The target is TEN1, a subunit of the CST complex: MLPAAGAYHFLWEINSALIPEGETLRTFGRLCSYNTVSSEAILTAQHTSVQYQIRICTKFVEPFQAQLGSVYIVLGETEYGESEEVVVKARVFTCAEGINLQLLQKAIEEQRKYFHERKKNLEVNPS

The starting design is a 63-residue minibinder: SRERDEEFLRELLHIQVEEVPSEDGGPRVAFYDENGELVFVEPLEVVSEDLERIARRLVAELQ

Predicted complex (target, then binder):
């Protein structure tokens, strides 16, 4: 079985869907807080005028220079605590200085459309 | 620059594509959906051309 590459999930998708524990994923958002004592960061993103958050465990990517308000791209695995709130254990936590968030979001959406169209064509023409 | 943005998008769009072994030695890539289920396996060069076209389109739309 091939290991998953860590598909992109938007913050609103992670909070609104149950993702299996230990799943590798990528996500991104703006760093709104970082607690060095607990090794926890909070990323935020706004979607349809609603703000979404996700907790990031930064223990395995410390030390890093936290730039509050900057966009970060995360690669890591999901973990659920006793409250069933998801935490992503970051293996990669990179400041994406200067990235165009609208471009990033559109790119992910277009990739998903491309894969969906390929799947749909295979189902219609299975030969 | 446009060339840098296209290169960035090309790399981004290939993140979910994994090369898989093939008996014929030609590179193929696997696609997984948001649930982690395998969608299909296709020749790398076909997928790369399609993703390159998408990257160029996105850069042109955001100029």
């Amino acid at each position: 079985m091939l290991p998953a590459a860590g598909a992109y999930h938007f913050l609103w998708e992670i909070n609104s869907a149950l993702i299996p524990e230990g799943e590798t994923l990528r996500t991104f958002g703006r760093l709104c807080s970082y607690n060095t004592v607990s090794s926890e960061a909070i990323l935020t993103a706004q979607h349809t005028s609603v703000q979404y958050q996700i907790r990031i465990c930064t223990k395995f990517v410390e030390p890093f220079q936290a730039q509050l308000g900057s966009v970060y791209i995360v690669l890591g695995e999901t973990e659920y605590g006793e409250s069933e709130e998801v935490v992503v254990k970051a293996r990669v936590f990179t400041c994406a200085e200067g990235i165009n968030l609208q471009l990033l979001q559109k790119a992910i959406e277009e990739q998903r459309k491309y894969f969906h169209e390929r799947k749909k064509n295979l189902e219609v023409n299975p030969s | 620059s446009r060339e840098r943005d296209e290169e960035f998008l090309r790399e981004l769009l290939h993140i979910q594509v994994e090369e898989v072994p093939s008996e014929d030695g030609g590179p193929r890539v696997a696609f997984y959906d948001e649930n982690g289920e395998l969608v299909f396996v296709e020749p790398l060069e076909v997928v790369s051309e399609d993703l390159e076209r998408i990257a160029r389109r996105l850069v042109a739309e955001l100029q």

The site centres on a TEN1 helix carrying L103, A107, E110, Q111, Y114, F115 and R118, with the target's N-terminal loop and R26 nearby. The binder meets it with two helices and several strands. All structures and binding outcomes here are computed, not measured.

Each step makes substitutions in the binder and is compared with the reference, the best design so far.

## Step 1: F31L

Binder F31, on strand 2, rests against target Y114 and F115. How would you characterise the binding outcome of F31L?

Predicted binding improves, and this becomes the reference. L31 keeps only F115, while binder V47 reaches F115 and binder Q16 hydrogen-bonds to target Q111. Binder I15 loses target Y8, and binder F40 loses target L122. The benefit may come from the surrounding interface resettling.

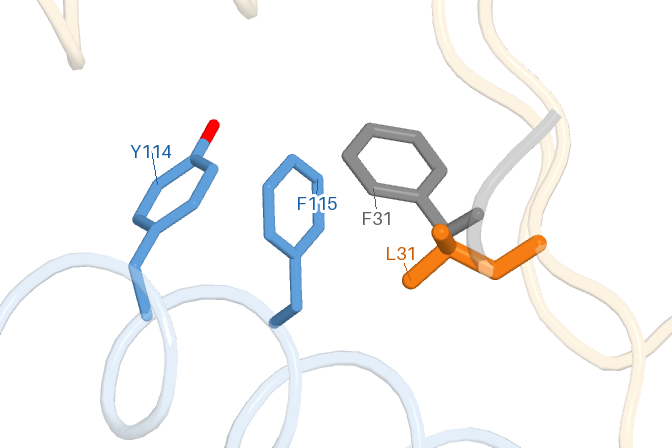
F31L beside target Y114 and F115, with the old side chain gray, the new one orange and target residues blue. Each close-up shows one of several predicted models, with close polar atoms joined by dashes; the discussion ignores those that don't recur across predictions.

## Step 2: Q16F

Binder Q16, on helix 1, touches target A7 and hydrogen-bonds to Q111. Where does Q16F belong: stronger binder, weaker binder or no change?

It is a weaker binder in the prediction, with no reliable pose, and is dropped. Phenylalanine cannot make glutamine's side-chain hydrogen bonds, which may explain the loss.

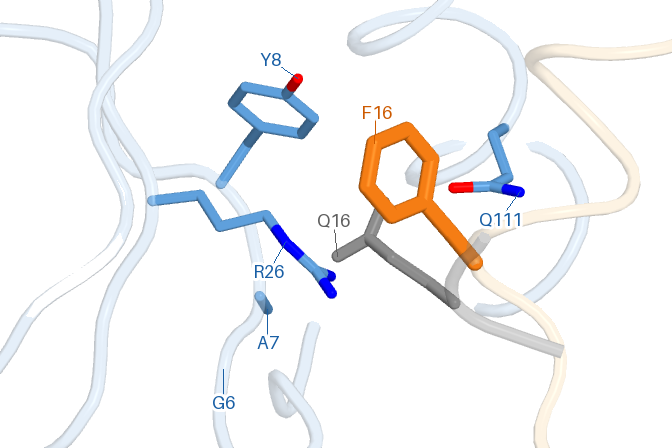
Q16F with target G6, A7, Y8, R26 and Q111.

## Step 3: E18F, V29A, L58F

On the binder's strands, E18 touches target A4 and V29 grazes F115. Binder L58, on helix 2, lies against target K106, A107 and E110. With E18F, V29A and L58F, is binding stronger or weaker?

Far weaker, as modelled, so the reference stays. No dependable pose emerges. A ring at 58 might crowd the target helix, but no single substitution can be blamed.

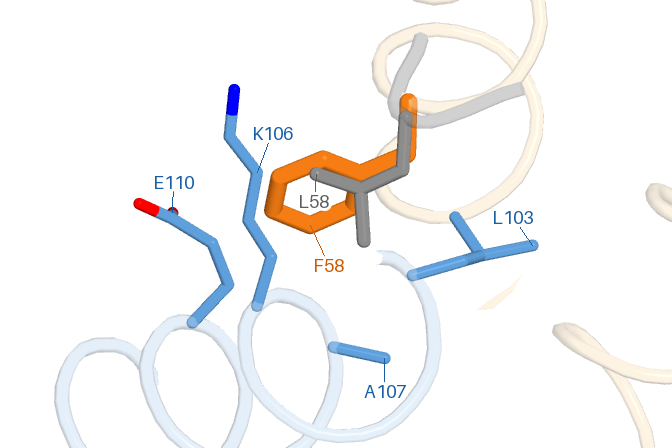
L58F with target L103, K106, A107 and E110.

## Step 4: D50E

Binder D50, on helix 2, packs against and hydrogen-bonds to target Y114, and forms a salt bridge with R118. What does D50E do to target engagement?

Expect much weaker engagement. The pose is uncertain and D50 stays. Glutamate keeps the charge but adds a methylene, suggesting that exact reach matters here.

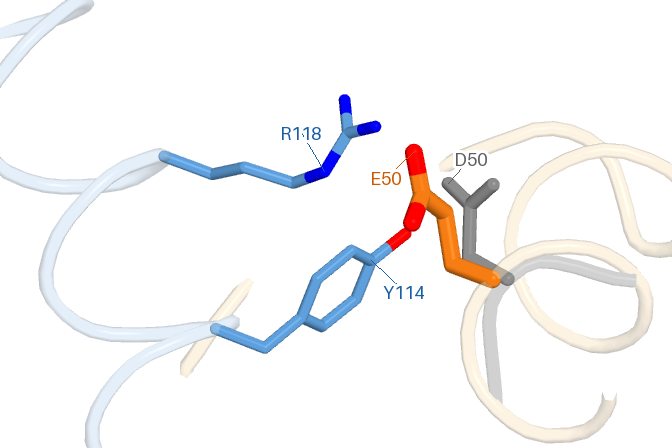
D50E laid onto the earlier design's pose, with target Y114 and R118.

## Step 5: L51N

Binder L51, on helix 2, also leans on target Y114. If the binder carried L51N, would binding get stronger?

No, it is predicted to weaken greatly, leaving no trustworthy pose, so L51 stays. A polar amide is probably a poor replacement for leucine's hydrophobic packing against the ring.

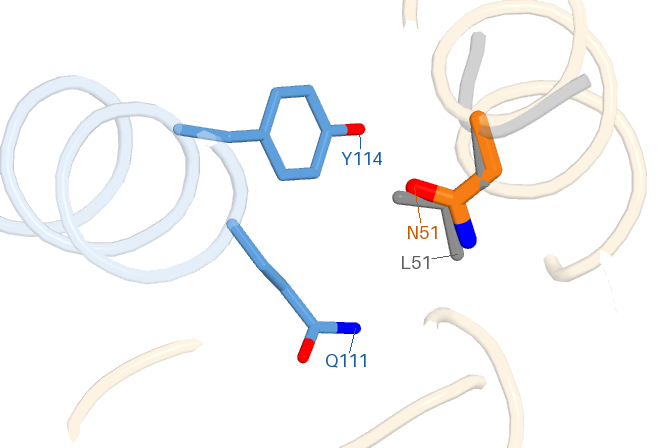
L51N with target Q111 and Y114.

## Step 6: Q16V, F40W, I54H

Binder Q16 contacts target A7 and Q111. Binder F40 (strand 3) meets target F115 and R118, and binder I54 (helix 2) meets target E110 and Y114. How does binding fare with Q16V, F40W and I54H?

Computed binding is severely impaired, and none is kept. Without a credible pose, a lost hydrogen bond, added bulk and new polarity all remain possible causes.

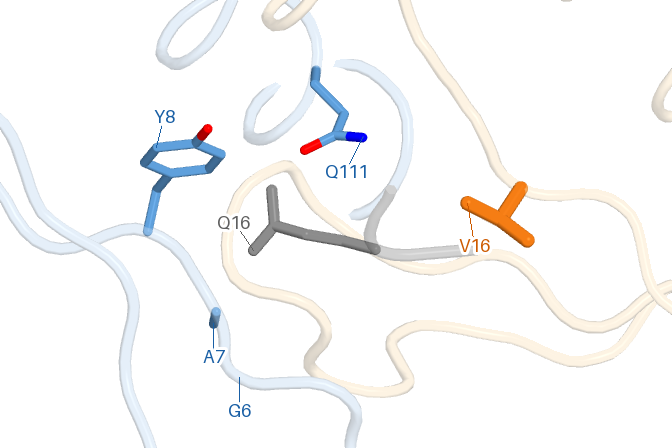
Q16V laid onto the earlier design's pose, with target G6, A7, Y8 and Q111.

## Step 7: V29L, F40E, L51V

Binder V29 skims target F115, while binder F40 covers target F115 and R118, and binder L51 touches target Y114. Do V29L, F40E and L51V make a stronger binder, a weaker one or no change?

A far weaker one is predicted, and the reference stands. The pose is unresolved. Charge beside F115 or shorter reach toward Y114 could contribute.

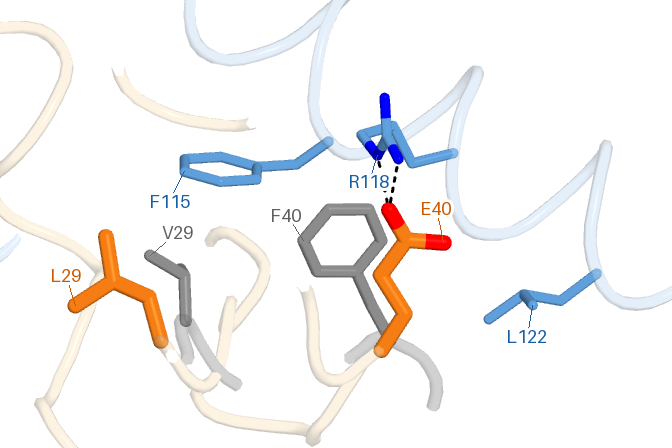
F40E and V29L with target F115, R118 and L122.

## Step 8: V17A, Y32R, D33A

Binder loop residues V17 and D33 brush target F115 and K119 respectively, and binder Y32 (strand 2) touches target M1. Which word fits V17A, Y32R and D33A: stronger or weaker?

Weaker, by a wide predicted margin, so all are discarded. There is no reliable pose, and these light contacts do not explain so large a loss.

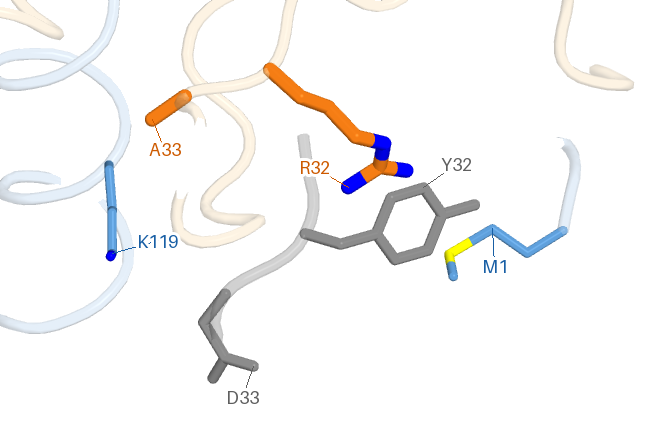
Y32R and D33A laid onto the earlier design's pose, with target M1 and K119.

## Step 9: E34D, F40D, R57K

Binder loop residue E34 has no steady partner. Binder F40 meets target F115 and R118, and binder R57 (helix 2) forms a salt bridge with target E110. What follows for engagement from E34D, F40D and R57K?

Much weaker engagement is expected, with no settled pose, and the reference holds. F40D is the most drastic chemical change, but its effect is not isolated.

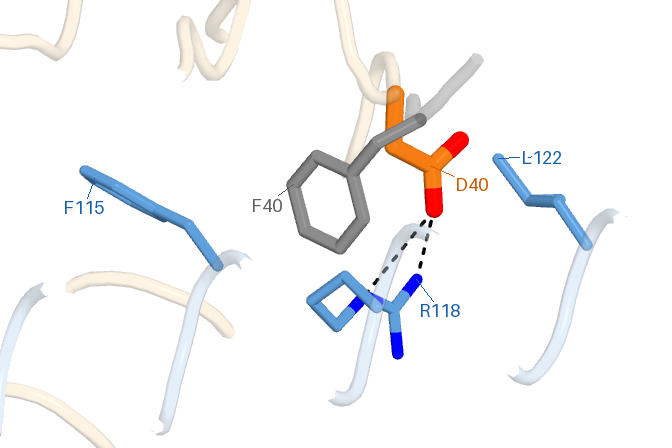
F40D with target F115, R118 and L122.

## Step 10: L9R, E18P, D50F

Binder L9 (helix 1) and E18 touch target L103 and A4 respectively, and binder D50 holds target Y114 and R118. Would L9R, E18P and D50F strengthen binding?

No, modelled binding falls sharply, and none is carried forward. The binder cannot be placed with confidence. Charge in a hydrophobic patch, proline in a strand and loss of D50's polar contacts could each hurt.

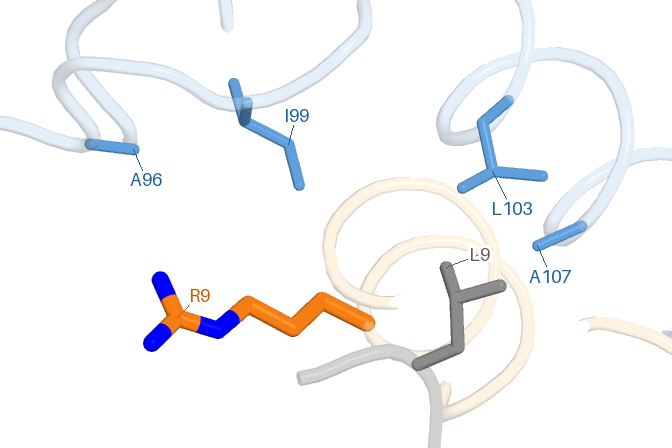
L9R laid onto the earlier design's pose, with target A96, I99, L103 and A107.

## Step 11: L51E

Binder L51 sits against target Y114. How would you describe binding after L51E?

It is heavily impaired in the prediction, the pose is doubtful, and leucine stays. Together with L51N, this suggests the position needs a hydrophobic side chain.

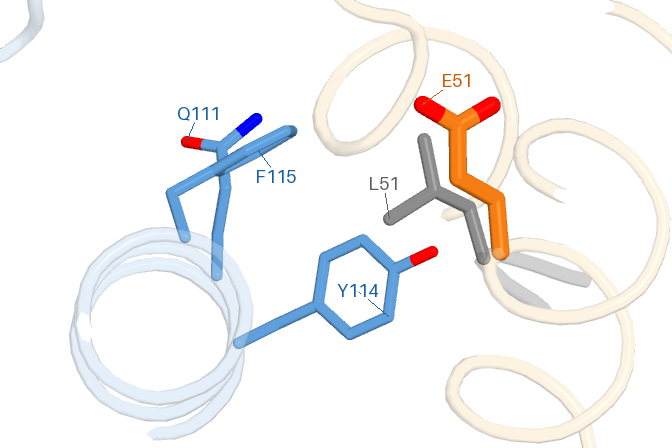
L51E with target Q111, Y114 and F115.

## Step 12: Q16T

Binder Q16 touches target A7 and hydrogen-bonds to Q111. Which bin takes Q16T: stronger, weaker or no change?

Essentially no change is predicted, so the reference keeps Q16. T16 loses A7 but retains the Q111 bond, while binder L9 and F40 gain target A107 and L122 respectively. Set beside Q16F, this suggests that hydrogen bonding matters more than length.

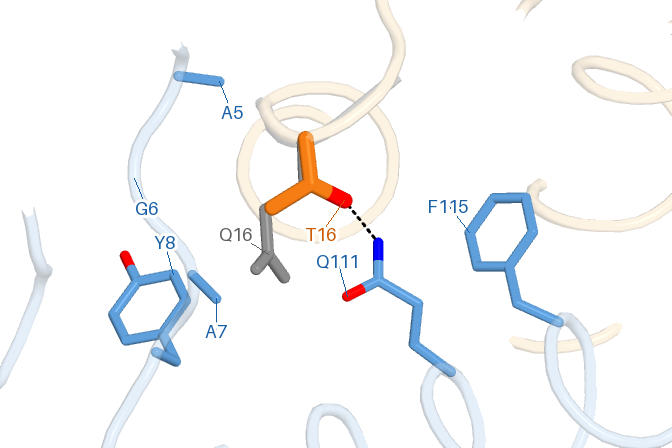
Q16T with target A5, G6, A7, Y8, Q111 and F115.

## Step 13: I15S

Binder I15, on helix 1, lies against target R26. Is the I15S variant's binding stronger or weaker?

Stronger, as computed, and it becomes the reference. S15 makes a backbone hydrogen bond with R26. Binder L9 gains target A107, and binder Q16 shifts its packing from target A7 to Q111. A small polar residue probably suits the charged arginine better.

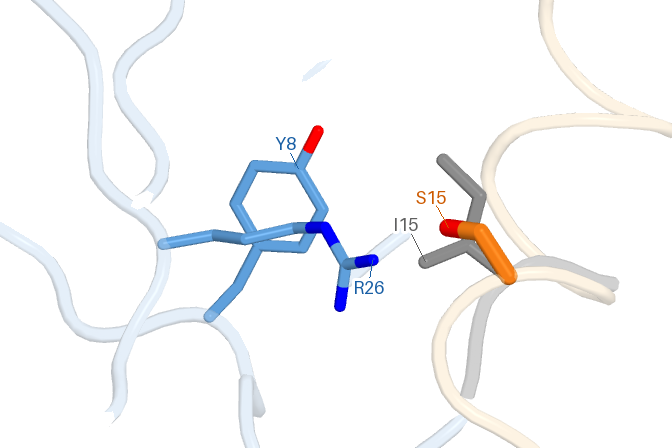
I15S with target Y8 and R26.

## Step 14: D50W

Binder D50 still bonds with target Y114 and R118. What do you predict for engagement with D50W?

Far weaker engagement is expected, without a convincing pose, so D50 remains. Tryptophan removes the charge and adds bulk. As with D50E, a short acid appears to fit better.

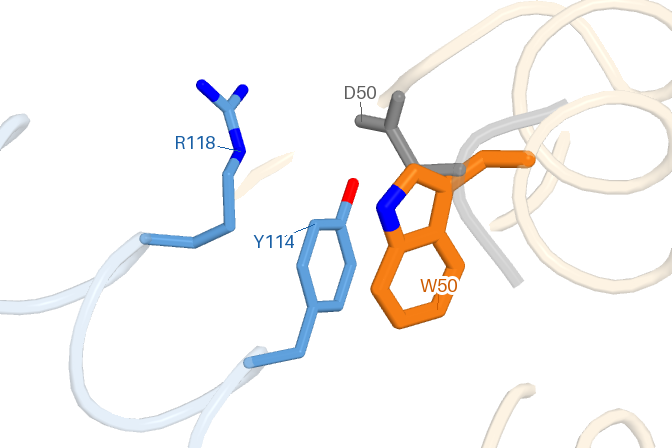
D50W with target Y114 and R118.

## Step 15: V46Y

Binder V46, on helix 2, only just reaches target Y114. With V46Y, would binding get stronger?

No, predicted binding stays about the same, and V46 is retained. Y46 makes no lasting target contact, so the position probably lies outside the working interface.

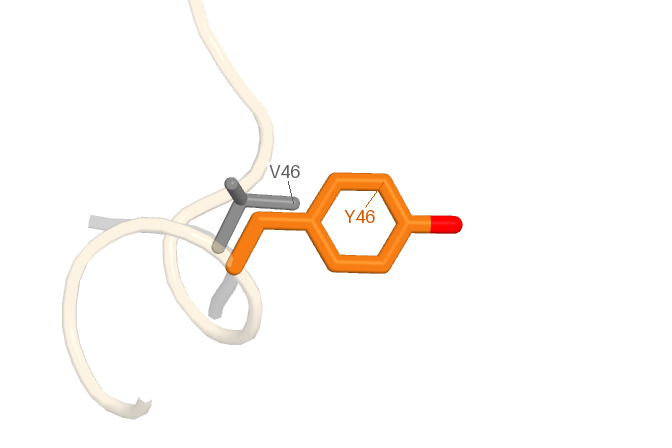
V46Y, with no target residue close enough to draw.

## Step 16: L31Y, F40S, L62Y

Binder L31 touches target M1 and F115, binder F40 meets target F115 and R118, and binder L62 (helix 2) rests on target L103. How would you characterise the outcome of L31Y, F40S and L62Y?

Predicted binding improves, and all three are kept. Y31 packs against target Q111 and F115, S40 hardly reaches F115, and Y62 spans target Q102, L103 and K106. New hydrogen bonds join binder S15 to target R26, binder Q16 to the target G6 backbone, and binder E34's backbone to target H9. Binder Q16 loses its Q111 hydrogen bond, and binder D5 and L12 lose target L103 and L104 respectively. Broader tyrosine packing may help, but the credit cannot be divided.

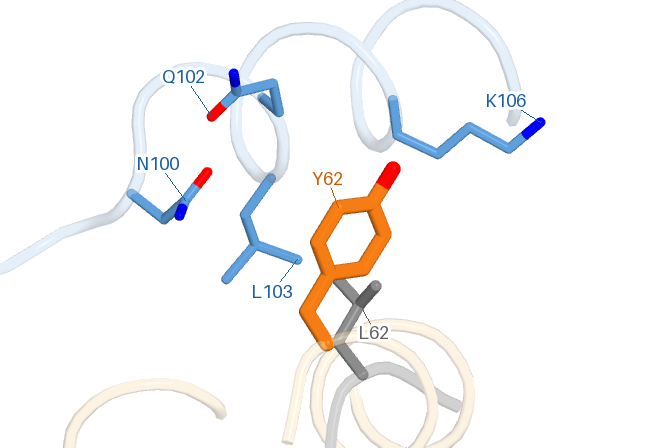
L62Y with target N100, Q102, L103 and K106.

## What TEN1 wants from a binder

The best design differs from the start by I15S, F31Y, F40S and L62Y, and is predicted to bind far better: SRERDEEFLRELLHSQVEEVPSEDGGPRVAYYDENGELVSVEPLEVVSEDLERIARRLVAEYQ

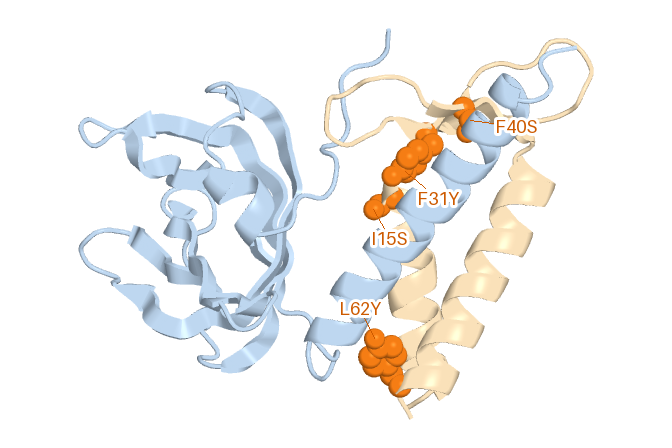
The final complex, target pale blue and binder pale orange, with side chains that differ from the start as orange spheres.

The predictions favor hydrophobic binder residues along the target helix: F8, L9, L12 and L13 over the stretch from target I99 to Q111, L58 over target A107, and L51 and I54 near target Y114. Tyrosines at binder 31 and 62 and serine at 40 are supported only as a set.

Around this core, they favor serine at 15 for target R26, a hydrogen-bonding residue at 16 (glutamine or threonine), and aspartate at 50 for target Y114. Binder R57 keeps its salt bridge with target E110.

They argue against a larger residue at binder 50, even an acidic one, a polar or charged residue at 51, and phenylalanine at 16.